The target is a MOSC domain-containing protein from Campylobacterales: MKIANVLYVKVGIVTSTKLENSKRKELVSGIKKYPVSKAYLTKTGFIDDFQADLAHHGGENKALFLFSQLTFQKINSHFNNIFDMTNMAYFGENLILSDICEKDICIGDVLKIGETKVQITQPRQPCWKLSVNTNQKEMTKFIFDSGFTGFYAKVLKEGEISQNDEVILEKRTNPNLTIEKLNQLIAFPISDESLVLEALNCKDLGKPFLESLAKKYKLKEKDEQFLSYHE

The starting binder is a nanobody, numbered sequentially along its chain: QVQLVESGGGLVQPGGSLRLSCAASGSTSIFDVMGWYRQAPGEQRESVASMSRYGMTYYADSVKGRFTISRDNAKNTVALQMNSLKPEDTAVYYCHALNWYGDSAIHYWGQGTQVTVSS

The predicted pose of the binder on its target:
């Protein structure tokens, strides 16, 4: 069933600039993702991103980063509309998708996009680089506390993705584990114990996110103490 | 010292409404999470609703569509608007706040306020 269209495809471009007055080959090297009409997706990411993957350590579970137009607009609204989704990838996104957002996508979902098939692995976990890349001090915390994270996929079938390609949901195995729900679980770890346990046992969930969730959730069966303060 | 003080509890008839409020004192920083838990006699404490600093919410299935959580970060307050109340909503309601410190958290709890839904 069609659930979205690819509005933008963005790939990393290695930019190099020699600094004036330097005796060394000091290159100002930046990896910024810019819109293209199409790109070829491999198991490790878009070929152009792969060529520019200098310090990238995402692995196959983070081969493709998907972002919602709706989510982009919500972030933009909070920050006075200073971000242009037709420009560089402020949030690191490879794709901007129409119609869906974090509430509409589940862990393990298999999506057909152009020639490819991908499987959703986890929410993006925001880090300090988001605040640097957007020049907004509060961006990292805002993304975490809002749940406007975007989500990663691994690649099941390689191929080309083009702007305006349809996004087709082919398989859903984990209907309770939306990206939105996972963002809630990691933010509110004592809120929904049964869903936390379901997530921790989910084979399709990316290990980095699973480990973060497990750290925030502590099992009581070993008589471990969870401290509540009255102060 | 951080203290959370609830208000707004009471006795109400089925179908009625109440608004709970909680004010925090002793903290100069905005809490990462504020929310409400409840406990009926002989039952475990359960989460009712939570809200992060920037508006992500959680609601228990039993209260979705009937309860609305809100925060005022400038005043360090959280509120719970409870509509269409049912007898099973009868419980002591506790204000909760949380600050993250790395991978651990410090939880704060209020004293509780009784909500009774009865004819």
């Amino acid at each position: 069933m069609k659930i979205a269209n690819v509005l933008y495809v963005k790939v990393g471009i290695v930019t190099s600039t020699k600094l004036e007055n330097s005796k060394r080959k000091e290159l100002v090297s930046g990896i910024k993702k810019y819109p293209v009409s199409k790109a070829y997706l491999t198991k490790t990411g878009f070929i152009d991103d792969f060529q520019a993957d200098l310090a990238h350590h995402g692995g196959e579970n983070k081969a493709l980063f998907l972002f919602s137009q709706l989510t982009f607009q919500k972030i933009n609204s909070h920050f006075n509309n200073i971000f242009d989704m037709t420009n560089m990838a402020y949030f690191g996104e490879n794709l901007i998708l129409s119609d869906i957002c974090e509430k509409d996508i589940c862990i393990g979902d298999v999506l057909k996009i152009g020639e490819t098939k991908v499987q959703i692995t986890q929410p993006r976990q925001p880090c300090w680089k988001l605040s640097v890349n957007t020049n907004q001090k509060e961006m990292t915390k805002f993304i975490f506390d809002s749940g406007f994270t975007g989500f990663y996929a691994k690649v099941l079938k390689e191929g080309e993705i083009s702007q305006n390609d349809e996004v087709i949901l082919e398989k859903r195995t984990n209907p309770n584990l939306t990206i939105e729900k996972l963002n809630q679980l990691i933010a509110f770890p004592i809120s929904d114990e049964s869903l936390v346990l379901e997530a921790l046992n989910c084979k399709d969930l990316g290990k980095p996110f699973l480990e973060s969730l497990a750290k925030k959730y502590k099992l009581k069966e070993k008589d471990e103490q969870f401290l509540s303060y009255h102060e | 010292q951080v203290q959370l003080v609830e208000s707004g509890g009471g006795l109400v008839q089925p179908g009625g409404s109440l608004r709970l409020s909680c004010a925090a004192s002793g903290s100069t920083s905005i809490f990462d999470v504020m929310g409400w838990y409840r406990q009926a006699p002989g039952e475990q404490r359960e989460s009712v609703a939570s809200m992060s600093r920037y508006g992500m919410t959680y609601y228990a299935d039993s209260v979705k569509g009937r309860f609305t959580i809100s925060r005022d970060n400038a005043k360090n307050t959280v509120a719970l608007q409870m509509n269409s109340l049912k007898p099973e909503d009868t419980a002591v309601y506790y204000c909760h706040a949380l600050n993250w410190y790395g991978d651990s958290a410090i939880h704060y709890w209020g004293q509780g306020t009784q909500v009774t839904v009865s004819s």

The site on the target is largely helical, with charged residues such as Lys141, Asp145 and Lys215 and a loop running from Phe188 to Asp192. All structures and binding effects here are computed, not measured. Each round alters the baseline, the best design so far. Changed residues belong to the binder, and their contact partners to the target.

Problem: Classify the effect of Ser52→His + Asp103→Trp on binding as increased, decreased or unchanged.

Solution: Greatly decreased, by prediction. No reliable pose emerges. In the baseline, Ser52 in CDR2 hydrogen-bonds to the backbone of target Asp145, and Asp103 in CDR3 forms a salt bridge with Lys215. Crowding or the lost charge could be responsible.

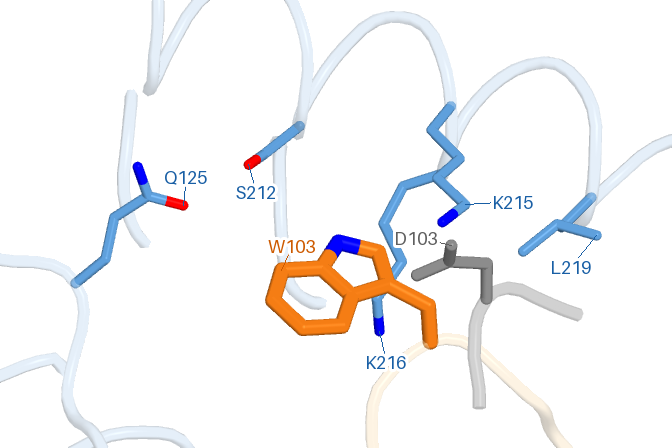
Asp103→Trp near target Lys215, Lys216 and Leu219, with the old side chain gray, the new one orange and target residues blue. Throughout, dashed lines are the polar contacts of just the one model drawn; the text counts only contacts that most of the models share.

Problem: Can Tyr58→Phe + His107→Gln be regarded as beneficial?

Solution: No, the pair is predicted to be inconsequential. Phe58 in CDR2 keeps the ring's contacts with Phe188, Ser191 and Asp192 but loses the hydrogen bond to the Ser191 backbone. In CDR3, His107 rests against Ile190, which Gln107 only grazes. New contacts from binder Trp100 and Ala105 may compensate. Neither change is kept.

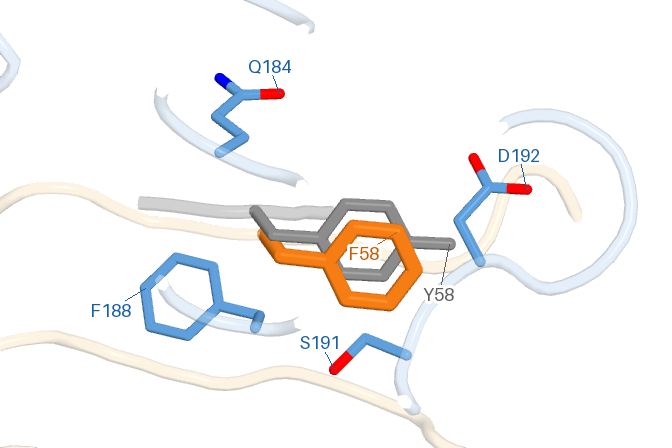
Tyr58→Phe with target Phe188, Ser191 and Asp192.

Problem: If I introduce His96→Phe, does binding go down?

Solution: No, predicted binding goes up. His96 in CDR3 only brushes Ile190, whereas Phe96 lies against Pro189, and binder Tyr37 gains a hydrogen bond to that proline's backbone. A nonpolar ring plausibly suits this loop in the current pose. Phe96 joins the baseline.

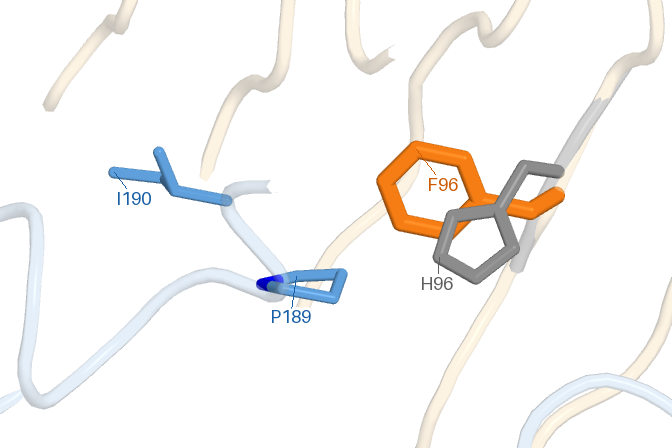
His96→Phe beside target Pro189 and Ile190.

Problem: Suppose His107→Gln were introduced alone. What would happen to binding?

Solution: Probably little change at all, the prediction says. His107 now only skims Pro189, and Gln107 is just as loosely placed, near Pro189, Gln225 and Leu227. Exchanging polar side chains at the fringe seems to matter little, and the baseline stands.

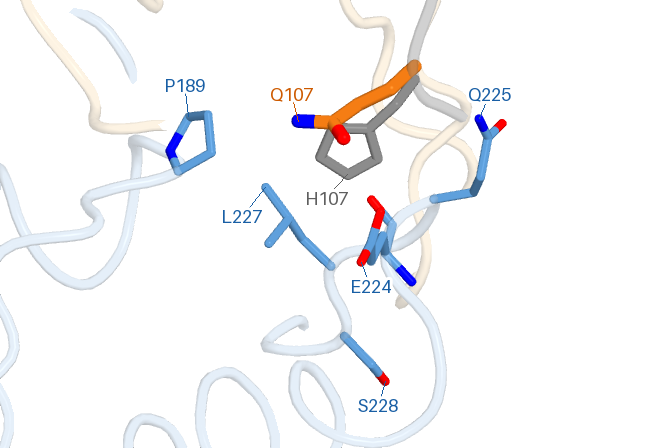
His107→Gln near target Pro189, Gln225 and Leu227.

Problem: What happens to affinity when Arg53→Lys + Tyr54→Gly is introduced?

Solution: Predicted affinity falls steeply. In CDR2, Lys53 keeps a positive charge near target Lys141 and adds contact with Asp145. Gly54 has nothing to replace the tyrosine ring that lay against His78, Phe142, Asp145 and Ser146. That lost packing is the likelier cause, though neither change is tested alone.

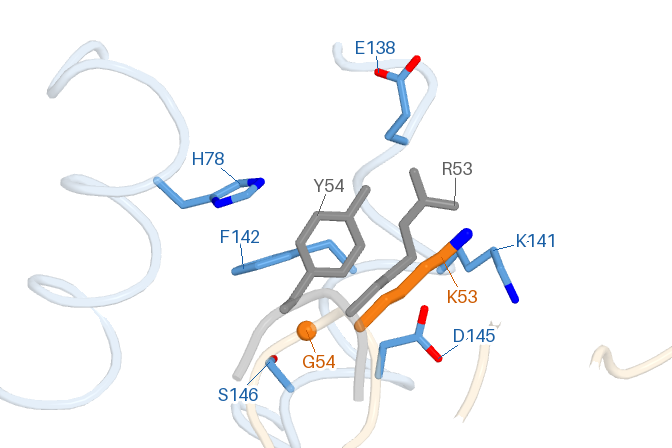
Arg53→Lys + Tyr54→Gly with target His78, Lys141, Phe142 and Asp145.

Problem: Classify the effect of Ser52→Thr on binding.

Solution: Sharply decreased in the model. Like serine, threonine bonds to the Asp145 backbone and touches Phe188, so its own contacts do not explain the drop. Elsewhere, binder Tyr37 loses its bond to Pro189 and Tyr58 leaves Gln184, suggesting that the added methyl shifts this particular design's fit.

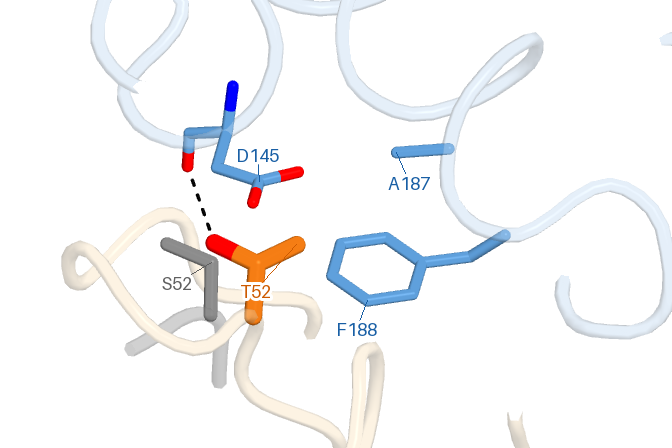
Ser52→Thr beside target Asp145, Ala187 and Phe188.

Problem: Can Ser50→Pro + His107→Gln be regarded as beneficial?

Solution: Yes, it is predicted to be beneficial. Pro50 in CDR2 meets Phe188, as serine did, while Gln107 stays peripheral. Binder Tyr54 gains contact with Lys141, and Tyr58 with Lys181. Since Gln107 alone made little difference, proline is the likelier contributor, perhaps by stiffening CDR2 and offering Phe188 a nonpolar ring. Both changes join Phe96 in the baseline.

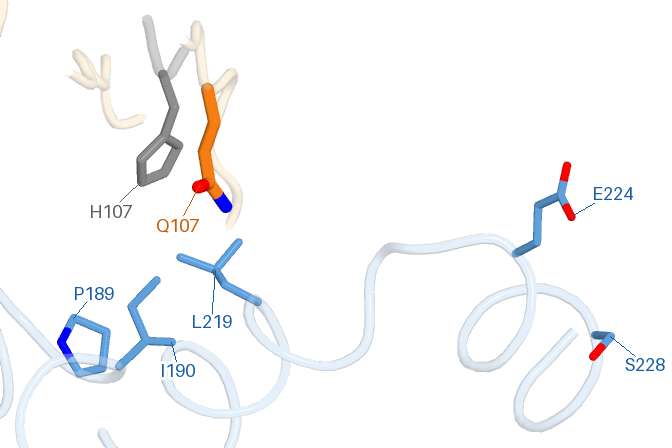
His107→Gln near target Ile190 and Leu219.

Problem: If I introduce Asp32→Glu + Tyr54→Gln, does binding go down?

Solution: Yes, predicted binding drops heavily, and the binder cannot be placed with confidence. In the baseline, Asp32 in CDR1 pairs with Lys141, while Tyr54 covers His78, Lys141 and Phe142 and hydrogen-bonds to Glu138. Glutamate retains the charge with a longer reach, but glutamine lacks the broad aromatic face. Either could contribute.

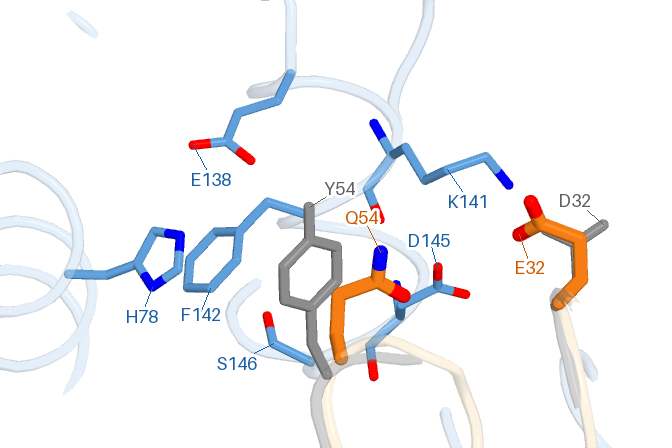
Asp32→Glu + Tyr54→Gln laid onto the earlier design's pose, with target Glu138, Lys141 and Phe142.

Problem: Suppose Pro50→Ala + Tyr58→Gly were introduced. What would happen to binding?

Solution: It would be expected to weaken greatly. The variant has no dependable pose. Baseline Tyr58 spans Lys181, Gln184 and Phe188 and hydrogen-bonds to Asp192, and Pro50 also touches Phe188. Shrinking both probably uncovers that target ring and loosens CDR2.

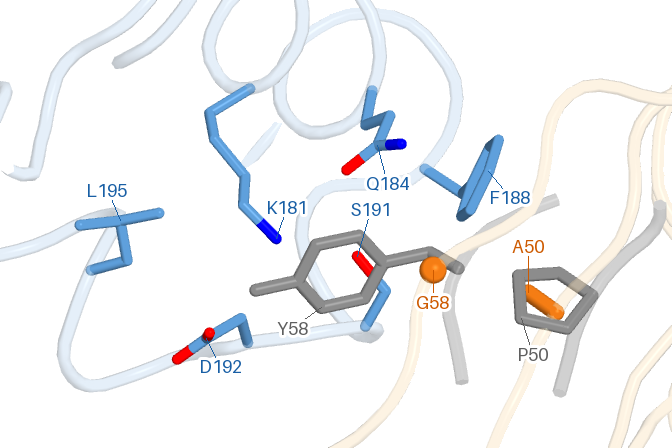
Pro50→Ala + Tyr58→Gly with target Gln184, Phe188 and Asp192.

Problem: What happens to affinity when Pro50→Ser + Tyr58→Phe is introduced?

Solution: Computed affinity falls a long way. Both new residues still touch Phe188, but Phe58 cannot hydrogen-bond to Asp192 and trades Lys181 and Gln184 for Ser191. Binder Ser47 and Thr57 also lose hydrogen bonds, to Ser191 and Gln184 respectively. Touching Phe188 is apparently not enough.

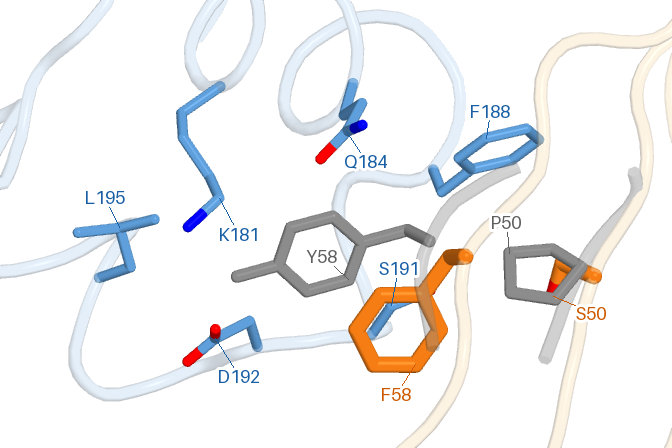
Pro50→Ser + Tyr58→Phe with target Lys181, Gln184, Phe188 and Asp192.

Problem: Classify the effect of Pro50→Ser + Tyr58→Gln on binding.

Solution: Strongly decreased, as modelled. No trustworthy pose is found. Glutamine could in principle hydrogen-bond to Asp192, but the pair removes both rings that lay against Phe188, and small or flexible polar groups are probably poor substitutes.

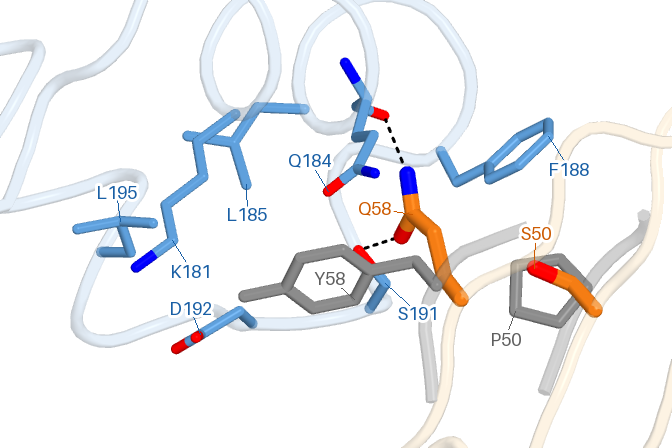
Pro50→Ser + Tyr58→Gln with target Gln184, Phe188 and Asp192.

Problem: Can Ser52→Thr be regarded as beneficial with Pro50 and Gln107 in place?

Solution: No, it is predicted to be detrimental. Thr52 again preserves serine's contacts with Asp145 and Phe188. In CDR3, Asp103 gains a salt bridge with Lys215 but leaves Lys216, and Ala105 leaves Leu219. These distant shifts offer no clear explanation.

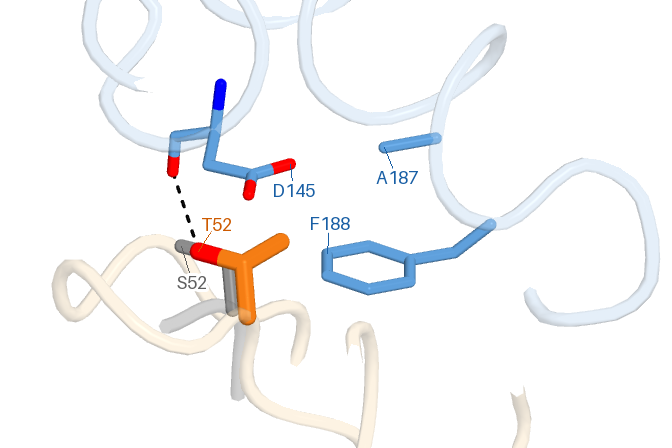
Ser52→Thr with target Asp145 and Phe188.

Problem: If I introduce Ser52→Thr + Phe96→His, does binding go down?

Solution: No, it goes up in the prediction. Thr52 makes the same contacts as serine, and neither residue at 96 has a consistent target partner now, so contacts do not explain the gain. Threonine fared worse alongside Phe96, which suggests that the two positions are coupled, although His96 is not restored alone. The baseline now carries Pro50, Thr52 and Gln107, with the original His96.

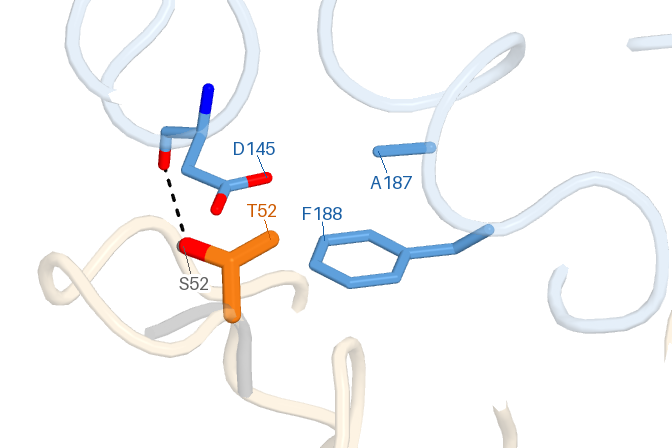
Ser52→Thr near target Asp145, Ala187 and Phe188.

Problem: Suppose Tyr58→Phe were introduced alone. What would happen to binding?

Solution: It would probably weaken, according to the model. The ring still meets Gln184 and Phe188, but loses Lys181 and the hydrogen bond to Asp192. New framework contacts with target Asp223 and Phe226 do not compensate. The hydroxyl seems to matter when it bonds to Asp192, a bond absent from the starting design, where Phe58 was tolerated alongside Gln107.

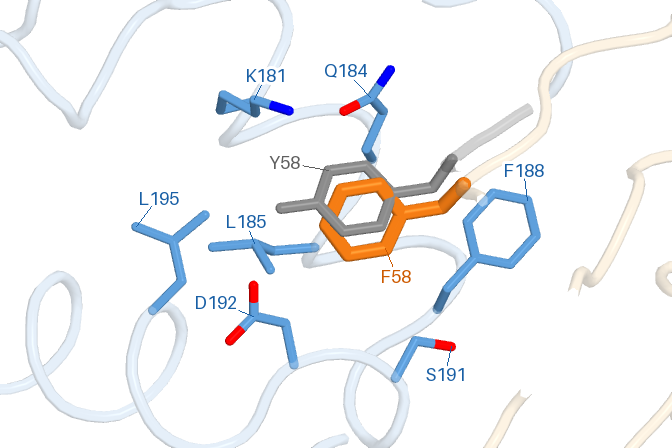
Tyr58→Phe among target Lys181, Gln184, Phe188 and Asp192.

Problem: What happens to affinity when Pro50→Ser is introduced alone?

Solution: Modelled affinity falls sharply. Serine still touches Phe188, but binder Thr57 loses its backbone hydrogen bond to Gln184, and Tyr58 moves from Lys181 and Gln184 toward Ser191. This isolates proline's contribution and suggests that it holds the rest of CDR2 in position.

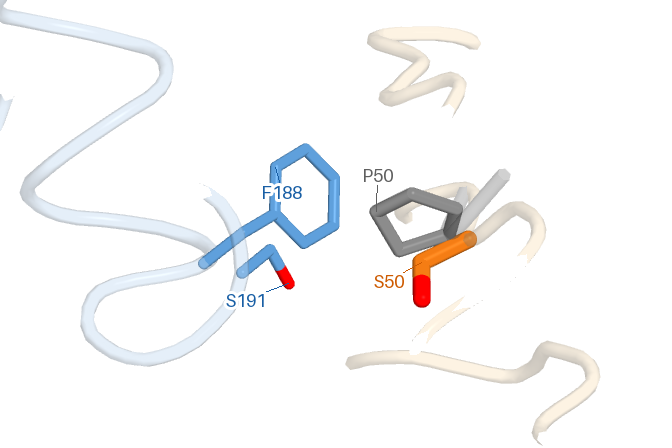
Pro50→Ser beside target Phe188 and Ser191.

Problem: Classify the effect of Tyr54→Asp + Tyr58→Leu on binding.

Solution: Decreased by a wide margin, in the computation. No credible pose remains. Aspartate would replace the ring against Phe142 with a negative charge near Glu138 and Asp145, while leucine cannot hydrogen-bond to Asp192. Their separate costs are unknown.

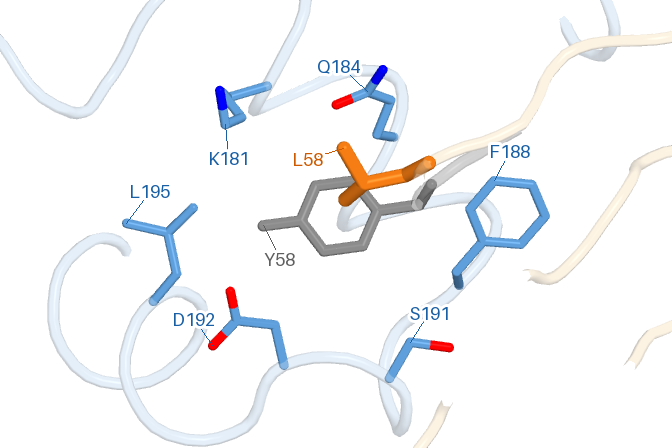
Tyr58→Leu laid onto the earlier design's pose, with target Gln184, Phe188 and Asp192.

The best design overall carries Ser50→Pro + Ser52→Thr + His107→Gln. It is predicted to bind far better than the start, with a confidently modelled interface: QVQLVESGGGLVQPGGSLRLSCAASGSTSIFDVMGWYRQAPGEQRESVAPMTRYGMTYYADSVKGRFTISRDNAKNTVALQMNSLKPEDTAVYYCHALNWYGDSAIQYWGQGTQVTVSS

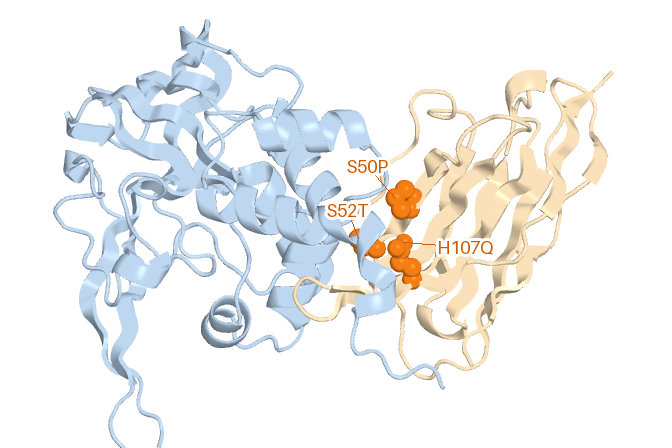
The whole final complex, with the target pale blue, the binder pale orange and side chains that differ from the start as orange spheres.

The predictions favor an interface carried by CDR2 across target Asp145 and Phe188. Binder position 50 prefers proline against Phe188. Position 52 suits a small hydroxyl side chain, bonded to the Asp145 backbone, with threonine favored only in the design holding Pro50 and His96. Position 58 prefers tyrosine, its ring against Phe188 and its hydroxyl reaching Asp192. Tyr54 also appears worth keeping against His78 and Phe142, though it is only ever changed in pairs.

Around this core, the final model pairs binder Asp32 and Asp103 with target Lys141 and Lys215, and sets binder Met56 and Trp100 against the target's Phe188–Pro189 stretch. Gln107 hydrogen-bonds to target Asp223, but shows no benefit alone. The predictions argue against removing Pro50, stripping either CDR2 tyrosine of its ring, dropping the Tyr58 hydroxyl once it engages Asp192, or combining Thr52 with Phe96.